Engineer: The target is a uracil-DNA glycosylase-like domain-containing protein from Candidatus Woesearchaeota.

Target sequence: MKKESKMNNKLLLIGGYPKGYEEPFHTKTPSGKILRGILKKNKIEAVLFDLWCNEKEENREKLSSKIKLKLLEYHKKGFILVALGRKVQRVLNNYSLPCNYLPHPASRNKNLVLDLEKGLRELNGKL

Starting minibinder: NELTEEERRRRERRRVLQQLRLLADIAVDMARESAENGGRPPSPDIIRALVNTLIDLVRQLRAVL

Predicted starting complex, target first:
């Protein structure tokens, strides 16, 4: 059996902080339900990642050297870095780390959630 | 839009050099964070990840010279 002939991009979906749960975009959060639902519906594989450990650190908007190194490692490995929301995008741009922007999955605007799904499909199918 | 082999190599070289610059900045940040935290060094795992990333980027750079 031939290894998958259709190559999907490697996606790193970057959020803020895990909201008291042990993983990014936990299924019990509104954002986690929406994001993971989109990924499952569209059969998109992605690594989910948070920049901060809690709300206090997110409000400071400073990235530790450990987090910067992890992001660089993903980028070097060929992952497409995807900032979910404008805050994450701004913070990553401050460190000159190239990233794509998509709307945050907890947006109350349904058009933004549709834009998120469309963007994820487009990024997943490149290459 | 197809790229010539030479243009593809130049873009890859630029990407690797930019990543090396970012890695150097991260190393400086680690030193600053250590100084701010009573001189505590980064964990061995973090140091190993930094060194492995450097080695890998140098190898990638050599491949596109």
């Amino acid at each position: 059996m031939k290894k998958e002939s259709k190559m999907n991009n490697k996606l790193l979906l970057i959020g803020g902080y895990p909201k008291g749960y042990e993983e990014p975009f936990h299924t019990k959060t509104p954002s986690g339900k929406i994001l993971r639902g989109i990924l499952k519906k569209n059969k998109i594989e992605a690594v989910l990642f948070d920049l901060w450990c809690n709300e206090k650190e997110e409000n400071r908007e400073k990235l530790s050297s450990k987090i910067k190194l992890k992001l660089l490692e993903y980028h070097k490995k060929g992952f497409i870095l995807v900032a979910l929301g404008r805050k994450v995008q701004r913070v990553l741009n401050n460190y000159s780390l190239p990233c794509n922007y998509l709307p945050h999955p907890a947006s109350r605007n349904k058009n933004l959630v549709l834009d998120l799904e469309k963007g994820l499909r487009e990024l997943n199918g490149k290459l | 839009n197809e790229l010539t082999e030479e243009e593809r190599r130049r873009r890859e070289r630029r990407r690797v050099l930019q990543q090396l610059r970012l890695l150097a900045d991260i190393a400086v940040d680690m030193a600053r964070e250590s100084a701010e935290n009573g001189g505590r060094p980064p964990s061995p795992d973090i140091i190993r990840a930094l060194v492995n990333t450097l080695i890998d980027l140098v190898r990638q750079l050599r491949a596109v010279l």

Analyst: Every structure here is predicted, and each verdict on binding is computed from those models rather than measured.

Engineer: What does E33S/D56E do to the starting binder?

Analyst: It is expected to hurt badly. In binder helix 1, E33 hydrogen-bonds to the target's S65, including its backbone, while D56 in helix 2 forms a salt bridge with the target's K76. Serine may be too short, and glutamate may misplace the charge. The variant has no reliable predicted pose, so neither mutation can be singled out.

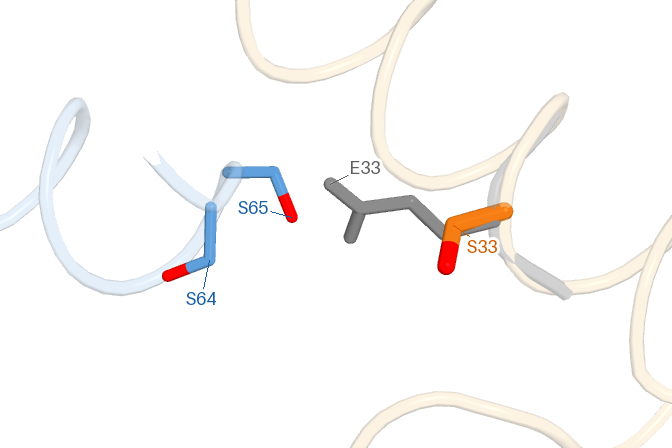
E33S near target S64 and S65, with the variant overlaid on the earlier pose; the old side chain is gray, the new one orange and target residues blue. Each close-up shows one of several predicted models, with close polar atoms joined by dashes; the text counts only contacts that most of the models share.

Engineer: And D29N by itself?

Analyst: That is also expected to hurt greatly. The binder's D29, in helix 1, makes a salt bridge with the target's K68, and with asparagine no dependable pose emerges. The two side chains are similar in size, which suggests that the negative charge matters here.

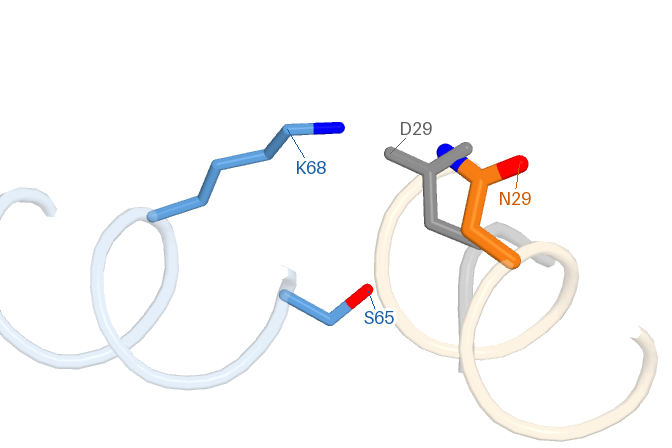
D29N beside target S65 and K68.

Engineer: How does D56S/L57K fare?

Analyst: Expect it to hurt a lot. These neighbors in binder helix 2 both lie against the target's K76, with D56 also pairing with its charge. The variant removes that acid and puts a lysine near a lysine, plausibly an unfavorable combination, though its pose is too uncertain to check.

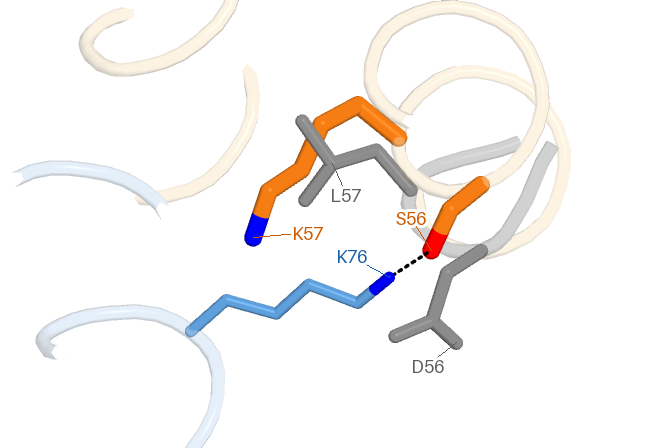
D56S/L57K with target K76.

Engineer: What about Q19M?

Analyst: It is expected to help greatly, and it becomes the parent. Q19, in binder helix 1, touches the target's L72 and hydrogen-bonds to H75. Methionine gives up that bond but rests against L72, H75 and K76. A flexible nonpolar chain probably suits the surface formed by the leucine, the histidine ring and the lysine's hydrocarbon stem.

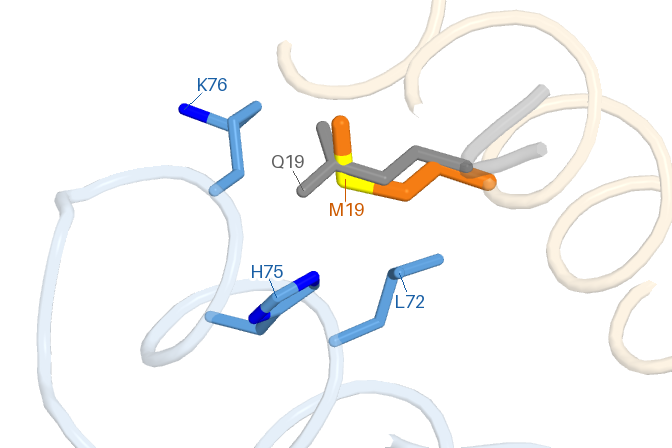
Q19M among target L72, H75 and K76.

Engineer: With M19 in place, what does R15E/D29E do?

Analyst: The pair is expected to hurt severely. In binder helix 1, R15 hydrogen-bonds to the backbone of the target's H75, whereas E15 makes no lasting contact. E29 keeps the salt bridge to target K68 and adds contact with S65, but the binder's E33 loses its bond to the S65 backbone. Either lost bond could contribute.

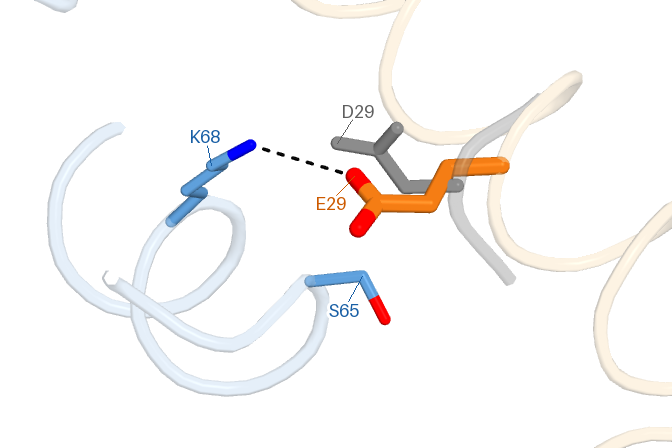
D29E next to target S65 and K68.

Engineer: What happens with I26P?

Analyst: Proline is expected to hurt considerably. The binder's I26 lies against target K68, L69 and L72, and P26 trades L72 for S65. Binder L22 and D25 pick up contacts with target Y95, and D25 pairs with K68, but M19 leaves L72 and E33 loses its backbone bond. Proline cannot donate a helical hydrogen bond, so it may distort helix 1.

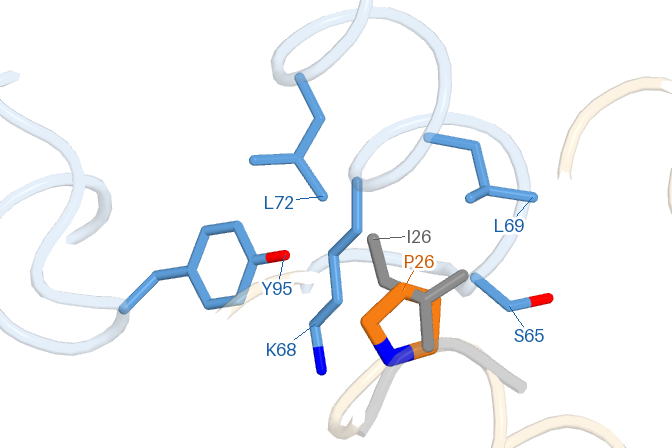
I26P with target S65, K68, L69, L72 and Y95.

Engineer: And A49Y, in helix 2?

Analyst: It is expected to hurt a great deal. The binder's A49 only grazes target L69 and E73. Tyrosine does settle against L69, but binder L50 loses that residue, I46 loses target K66, and E33 loses its bond to the S65 backbone. The ring seems too bulky for the space and may push the binder out of position.

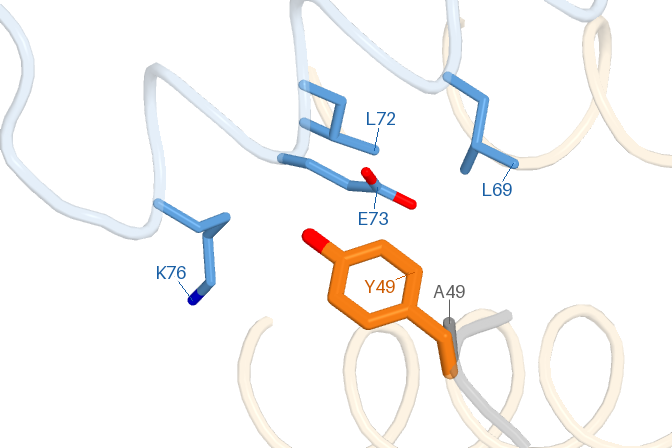
A49Y near target L69, L72, E73 and K76, with the old binder overlaid on the new pose.

Engineer: How does I26Y compare with the parent?

Analyst: It too is expected to hurt badly. Tyrosine keeps isoleucine's contacts with target K68 and L72 but misses L69. Binder L50 also comes off L69, and E33's backbone bond disappears. Taken with proline, this suggests that the position needs a compact aliphatic side chain that fits both target leucines and supports the helix.

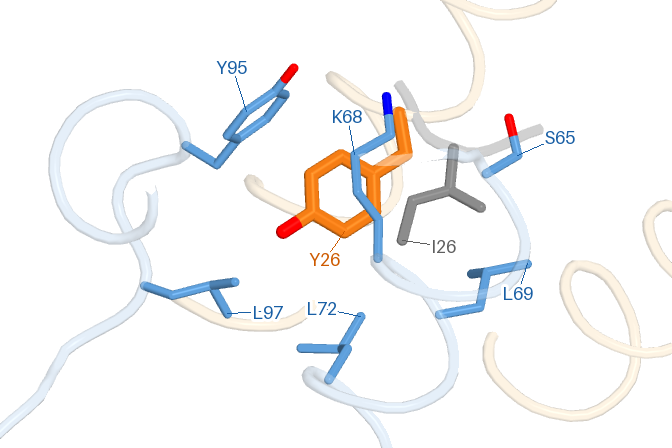
I26Y amid target K68, L69, L72 and Y95.

Engineer: What is the verdict on E33T/T53N?

Analyst: The combination is expected to hurt. The binder's T33 loses glutamate's hold on target S65, probably for lack of reach. In helix 2, T53 rests on target K76, while N53 hydrogen-bonds to both E73 and K76. Those new bonds come with lost packing by binder I26, I46 and L50, and the two mutations' effects cannot be separated.

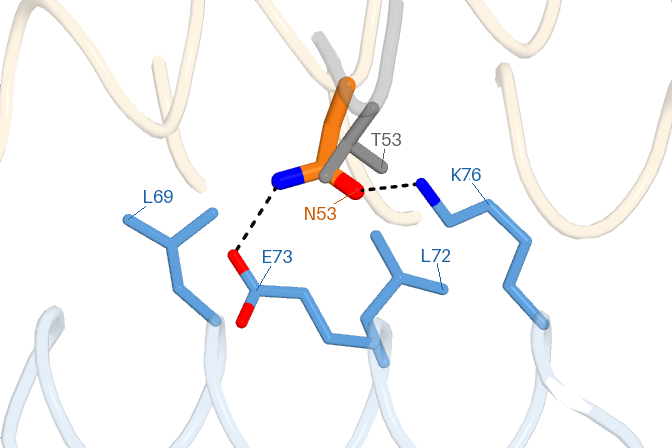
T53N near target L69, L72, E73 and K76.

Engineer: What do R15L/L23H do together?

Analyst: They are expected to hurt sharply. Leucine at binder position 15 cannot make arginine's hydrogen bond to the target's H75 backbone, and merely brushes that residue. Further along helix 1, H23 still touches target L72, as L23 does, but a polar ring may be a poorer partner for leucine. Either change could be responsible.

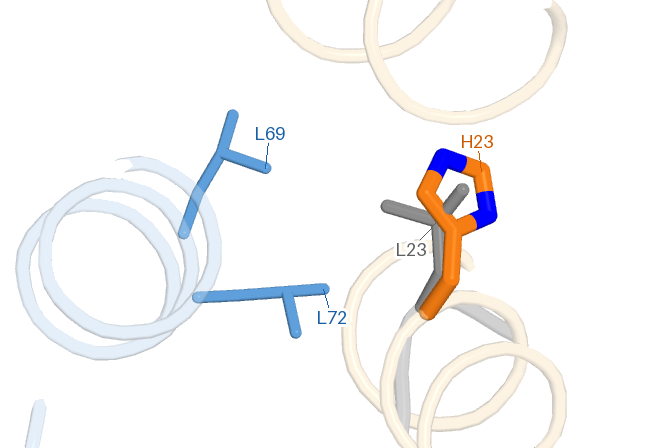
L23H beside target L69 and L72.

Engineer: How about Q18Y/Q60N?

Analyst: It is expected to make little difference, so the parent stays. In binder helix 1, Q18 hardly reaches the target's loop residue S96, whereas tyrosine lies against it and hydrogen-bonds to its backbone. In helix 2, the shorter N60 loses glutamine's faint contact with target K76. Both changes may be minor, or they may cancel.

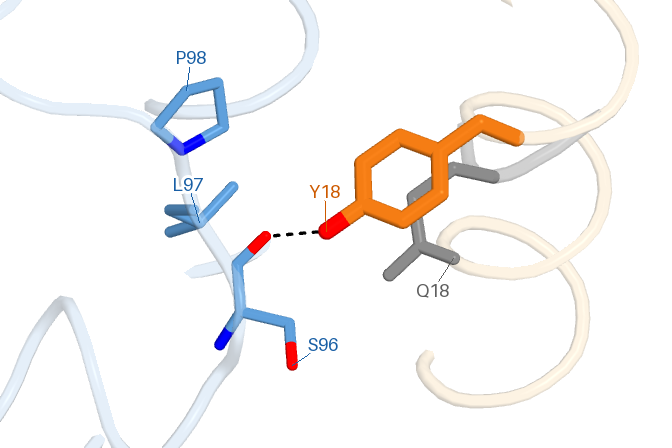
Q18Y by target S96, L97 and P98.

Engineer: And E33F/L57A?

Analyst: This variant is expected to hurt heavily, and no trustworthy pose is found. Phenylalanine's side chain cannot reproduce the hydrogen bonds from binder E33 to target S65, and alanine removes most of the side chain that L57 lays against target K76. Both binder helices may therefore lose support at once.

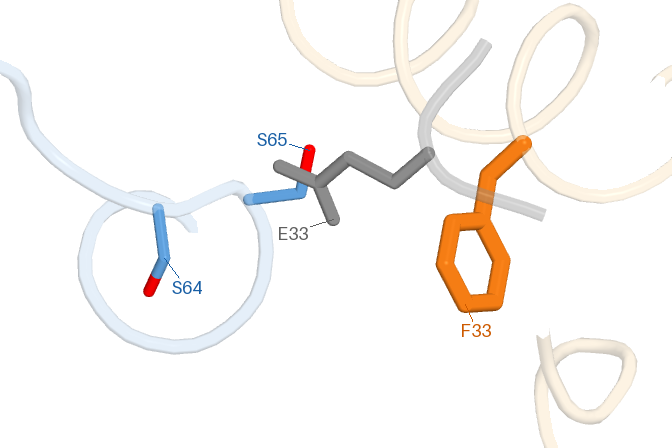
E33F near target S64 and S65.

Engineer: What does L22F do alone?

Analyst: It is expected to hurt substantially. L22, in binder helix 1, sits against the target's helical L72 and loop residue L97. Phenylalanine touches the same residues, so the contacts do not explain the drop. A rigid, flat ring may simply fit there less well than leucine.

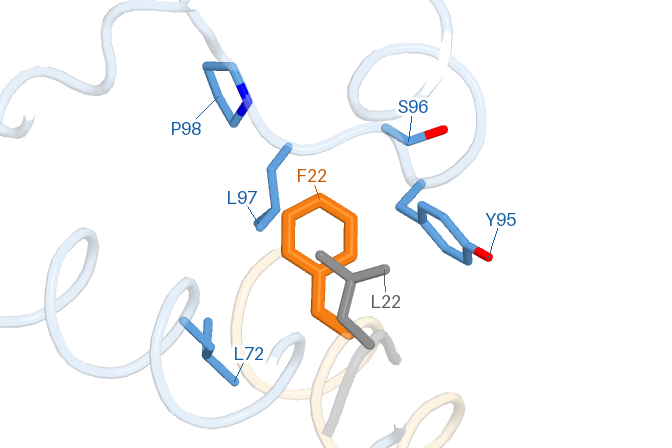
L22F with target L72, Y95, S96 and L97.

Engineer: And L22A/D56M?

Analyst: Again the change is expected to hurt a lot, and the binder's placement becomes uncertain. Alanine is probably too small to span target L72 and L97 as binder L22 does. Methionine has no charge to replace D56's salt bridge with target K76. The cost cannot be divided between them.

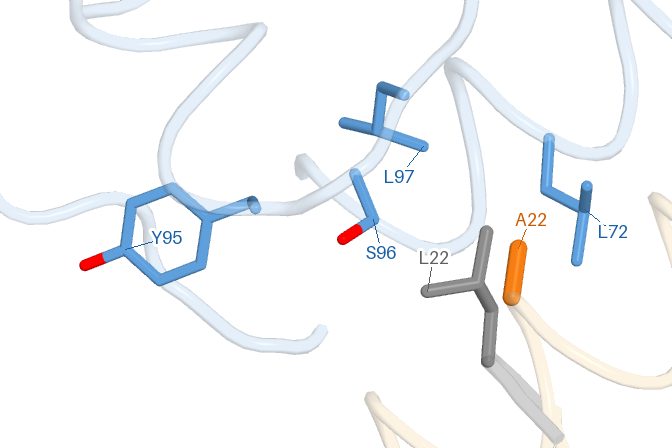
A view of L22A near target L72, Y95, S96 and L97.

Engineer: Where does Q18A/L57I land?

Analyst: Far below the parent: it is expected to hurt. Binder A18 loses only a faint contact with target S96. I57 skims target L72 and K76, where L57 sits firmly against K76, although binder T53 gains contact with L72. Isoleucine's branch near the backbone may spoil the fit, but Q18A could contribute too.

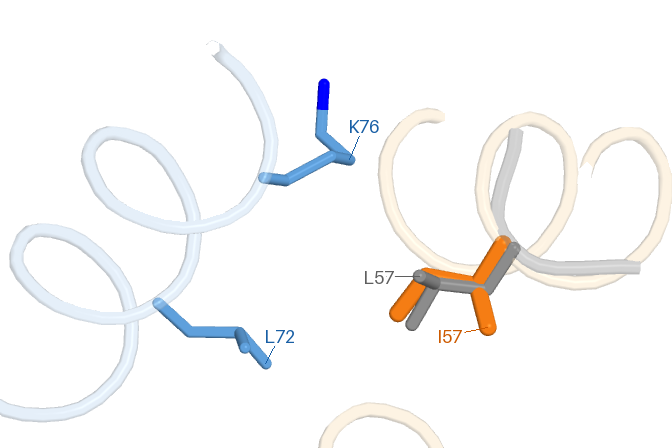
L57I beside target L72 and K76.

Engineer: What about M30L/D56E?

Analyst: That pair is expected to hurt greatly. In binder helix 1, M30 reaches target S65 and L69, while leucine reaches only S65. E56 still touches target K76 but forms no salt bridge, so keeping the charge does not guarantee the pairing. Binder I26, E33 and I46 lose contacts as well, hinting at a shift across the interface.

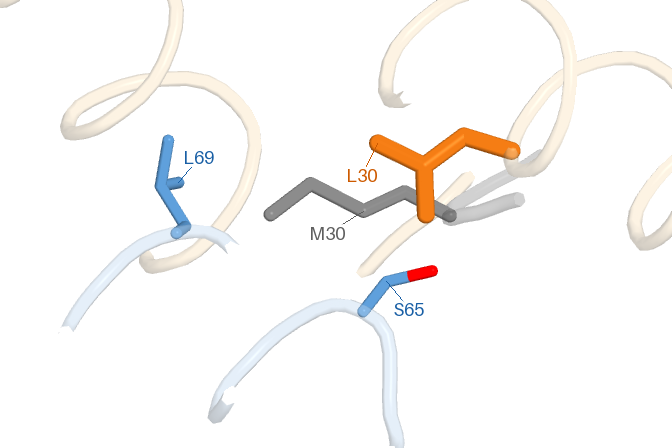
M30L next to target S65 and L69.

Engineer: How does L22T/D56E come out?

Analyst: It is expected to hurt markedly. Binder T22 keeps leucine's contacts with target L72 and L97 and adds a hydrogen bond to the S96 backbone. E56 again lacks the salt bridge to target K76, while binder I46 and L50 come off target K66 and L69. Every variant with D56E does poorly, which makes it a suspect, though it never appears alone.

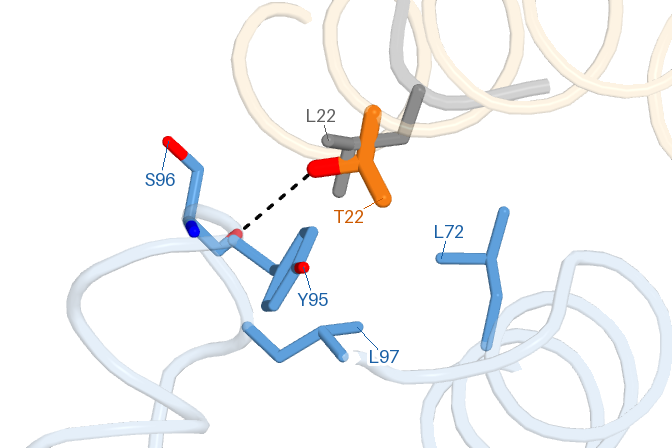
L22T among target L72, Y95, S96 and L97.

Engineer: And M30E/E33Y?

Analyst: The prediction is that it hurts. Binder E30 hydrogen-bonds to target S65 but gives up methionine's contact with L69, and Y33 makes no stable contact. Binder I46 gains target S65 and L69, while I26 loses L72. The new glutamate may partly substitute for the old one, without restoring the parent's fit.

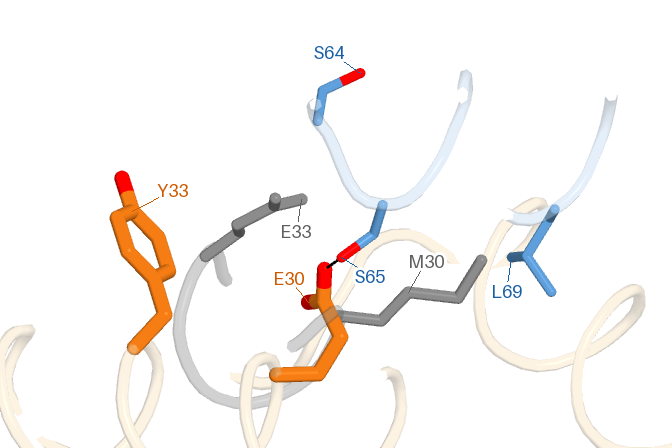
M30E/E33Y near target S64, S65 and L69.

Engineer: What does I46L/Q60R do?

Analyst: It is expected to help, and both helix 2 mutations are kept. Binder L46 touches target K66 just as isoleucine does, though L50 loses target L69. Where Q60 scarcely meets target K76, R60 lies against it and hydrogen-bonds to its backbone. That bond and packing may outweigh having two positive charges close together, but neither mutation is tested separately.

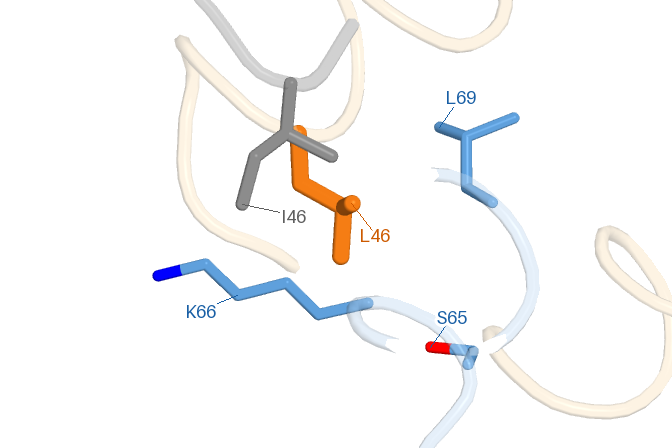
I46L near target S65, K66 and L69.

Engineer: Which design is best overall?

Analyst: The starting binder with Q19M/I46L/Q60R, which has a confidently modelled interface and is predicted to bind far better than the original.

Final sequence: NELTEEERRRRERRRVLQMLRLLADIAVDMARESAENGGRPPSPDLIRALVNTLIDLVRRLRAVL

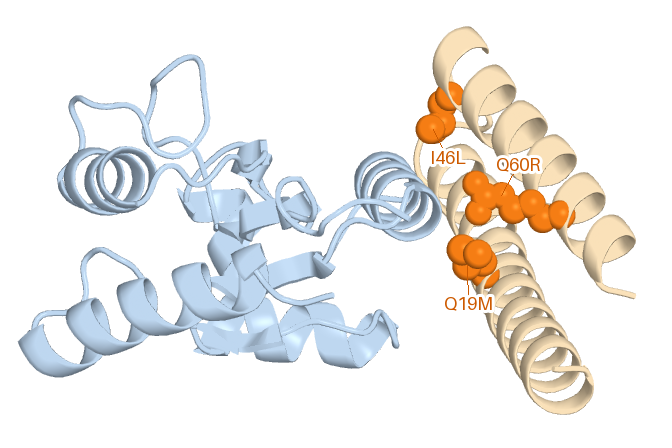
The whole final complex, with the target pale blue, the binder pale orange and side chains that differ from the start shown as orange spheres.

Engineer: So what does this target want from a binder?

Analyst: The predictions favor a closely fitted nonpolar center over the target helix running from S65 to K76. Binder M19, L22, L23 and I26 gather around target L72, with L22 extending to L97 and I26 to L69. The clearest evidence is for methionine at 19, leucine at 22 and isoleucine at 26, each supported by single mutations. Binder M30, L46, T53 and L57 add packing along the same target helix.

Around that center, the models favor well-placed polar groups: binder D29 paired with target K68, D56 with K76, and E33 hydrogen-bonded to S65. Binder R15 and R60 reach the backbone of target H75 and K76. Of these, only D29 is changed in isolation, so the others are less certain.

The predictions argue against aromatic rings at binder positions 22, 26 and 49, proline at 26, and neutralizing D29. More tentatively, they disfavor replacing R15, E33, D56 or L57, even with a close relative. An extra hydrogen bond alone is no sign of progress, since several variants gain one and still fare worse, while the largest predicted improvement trades one for broader packing.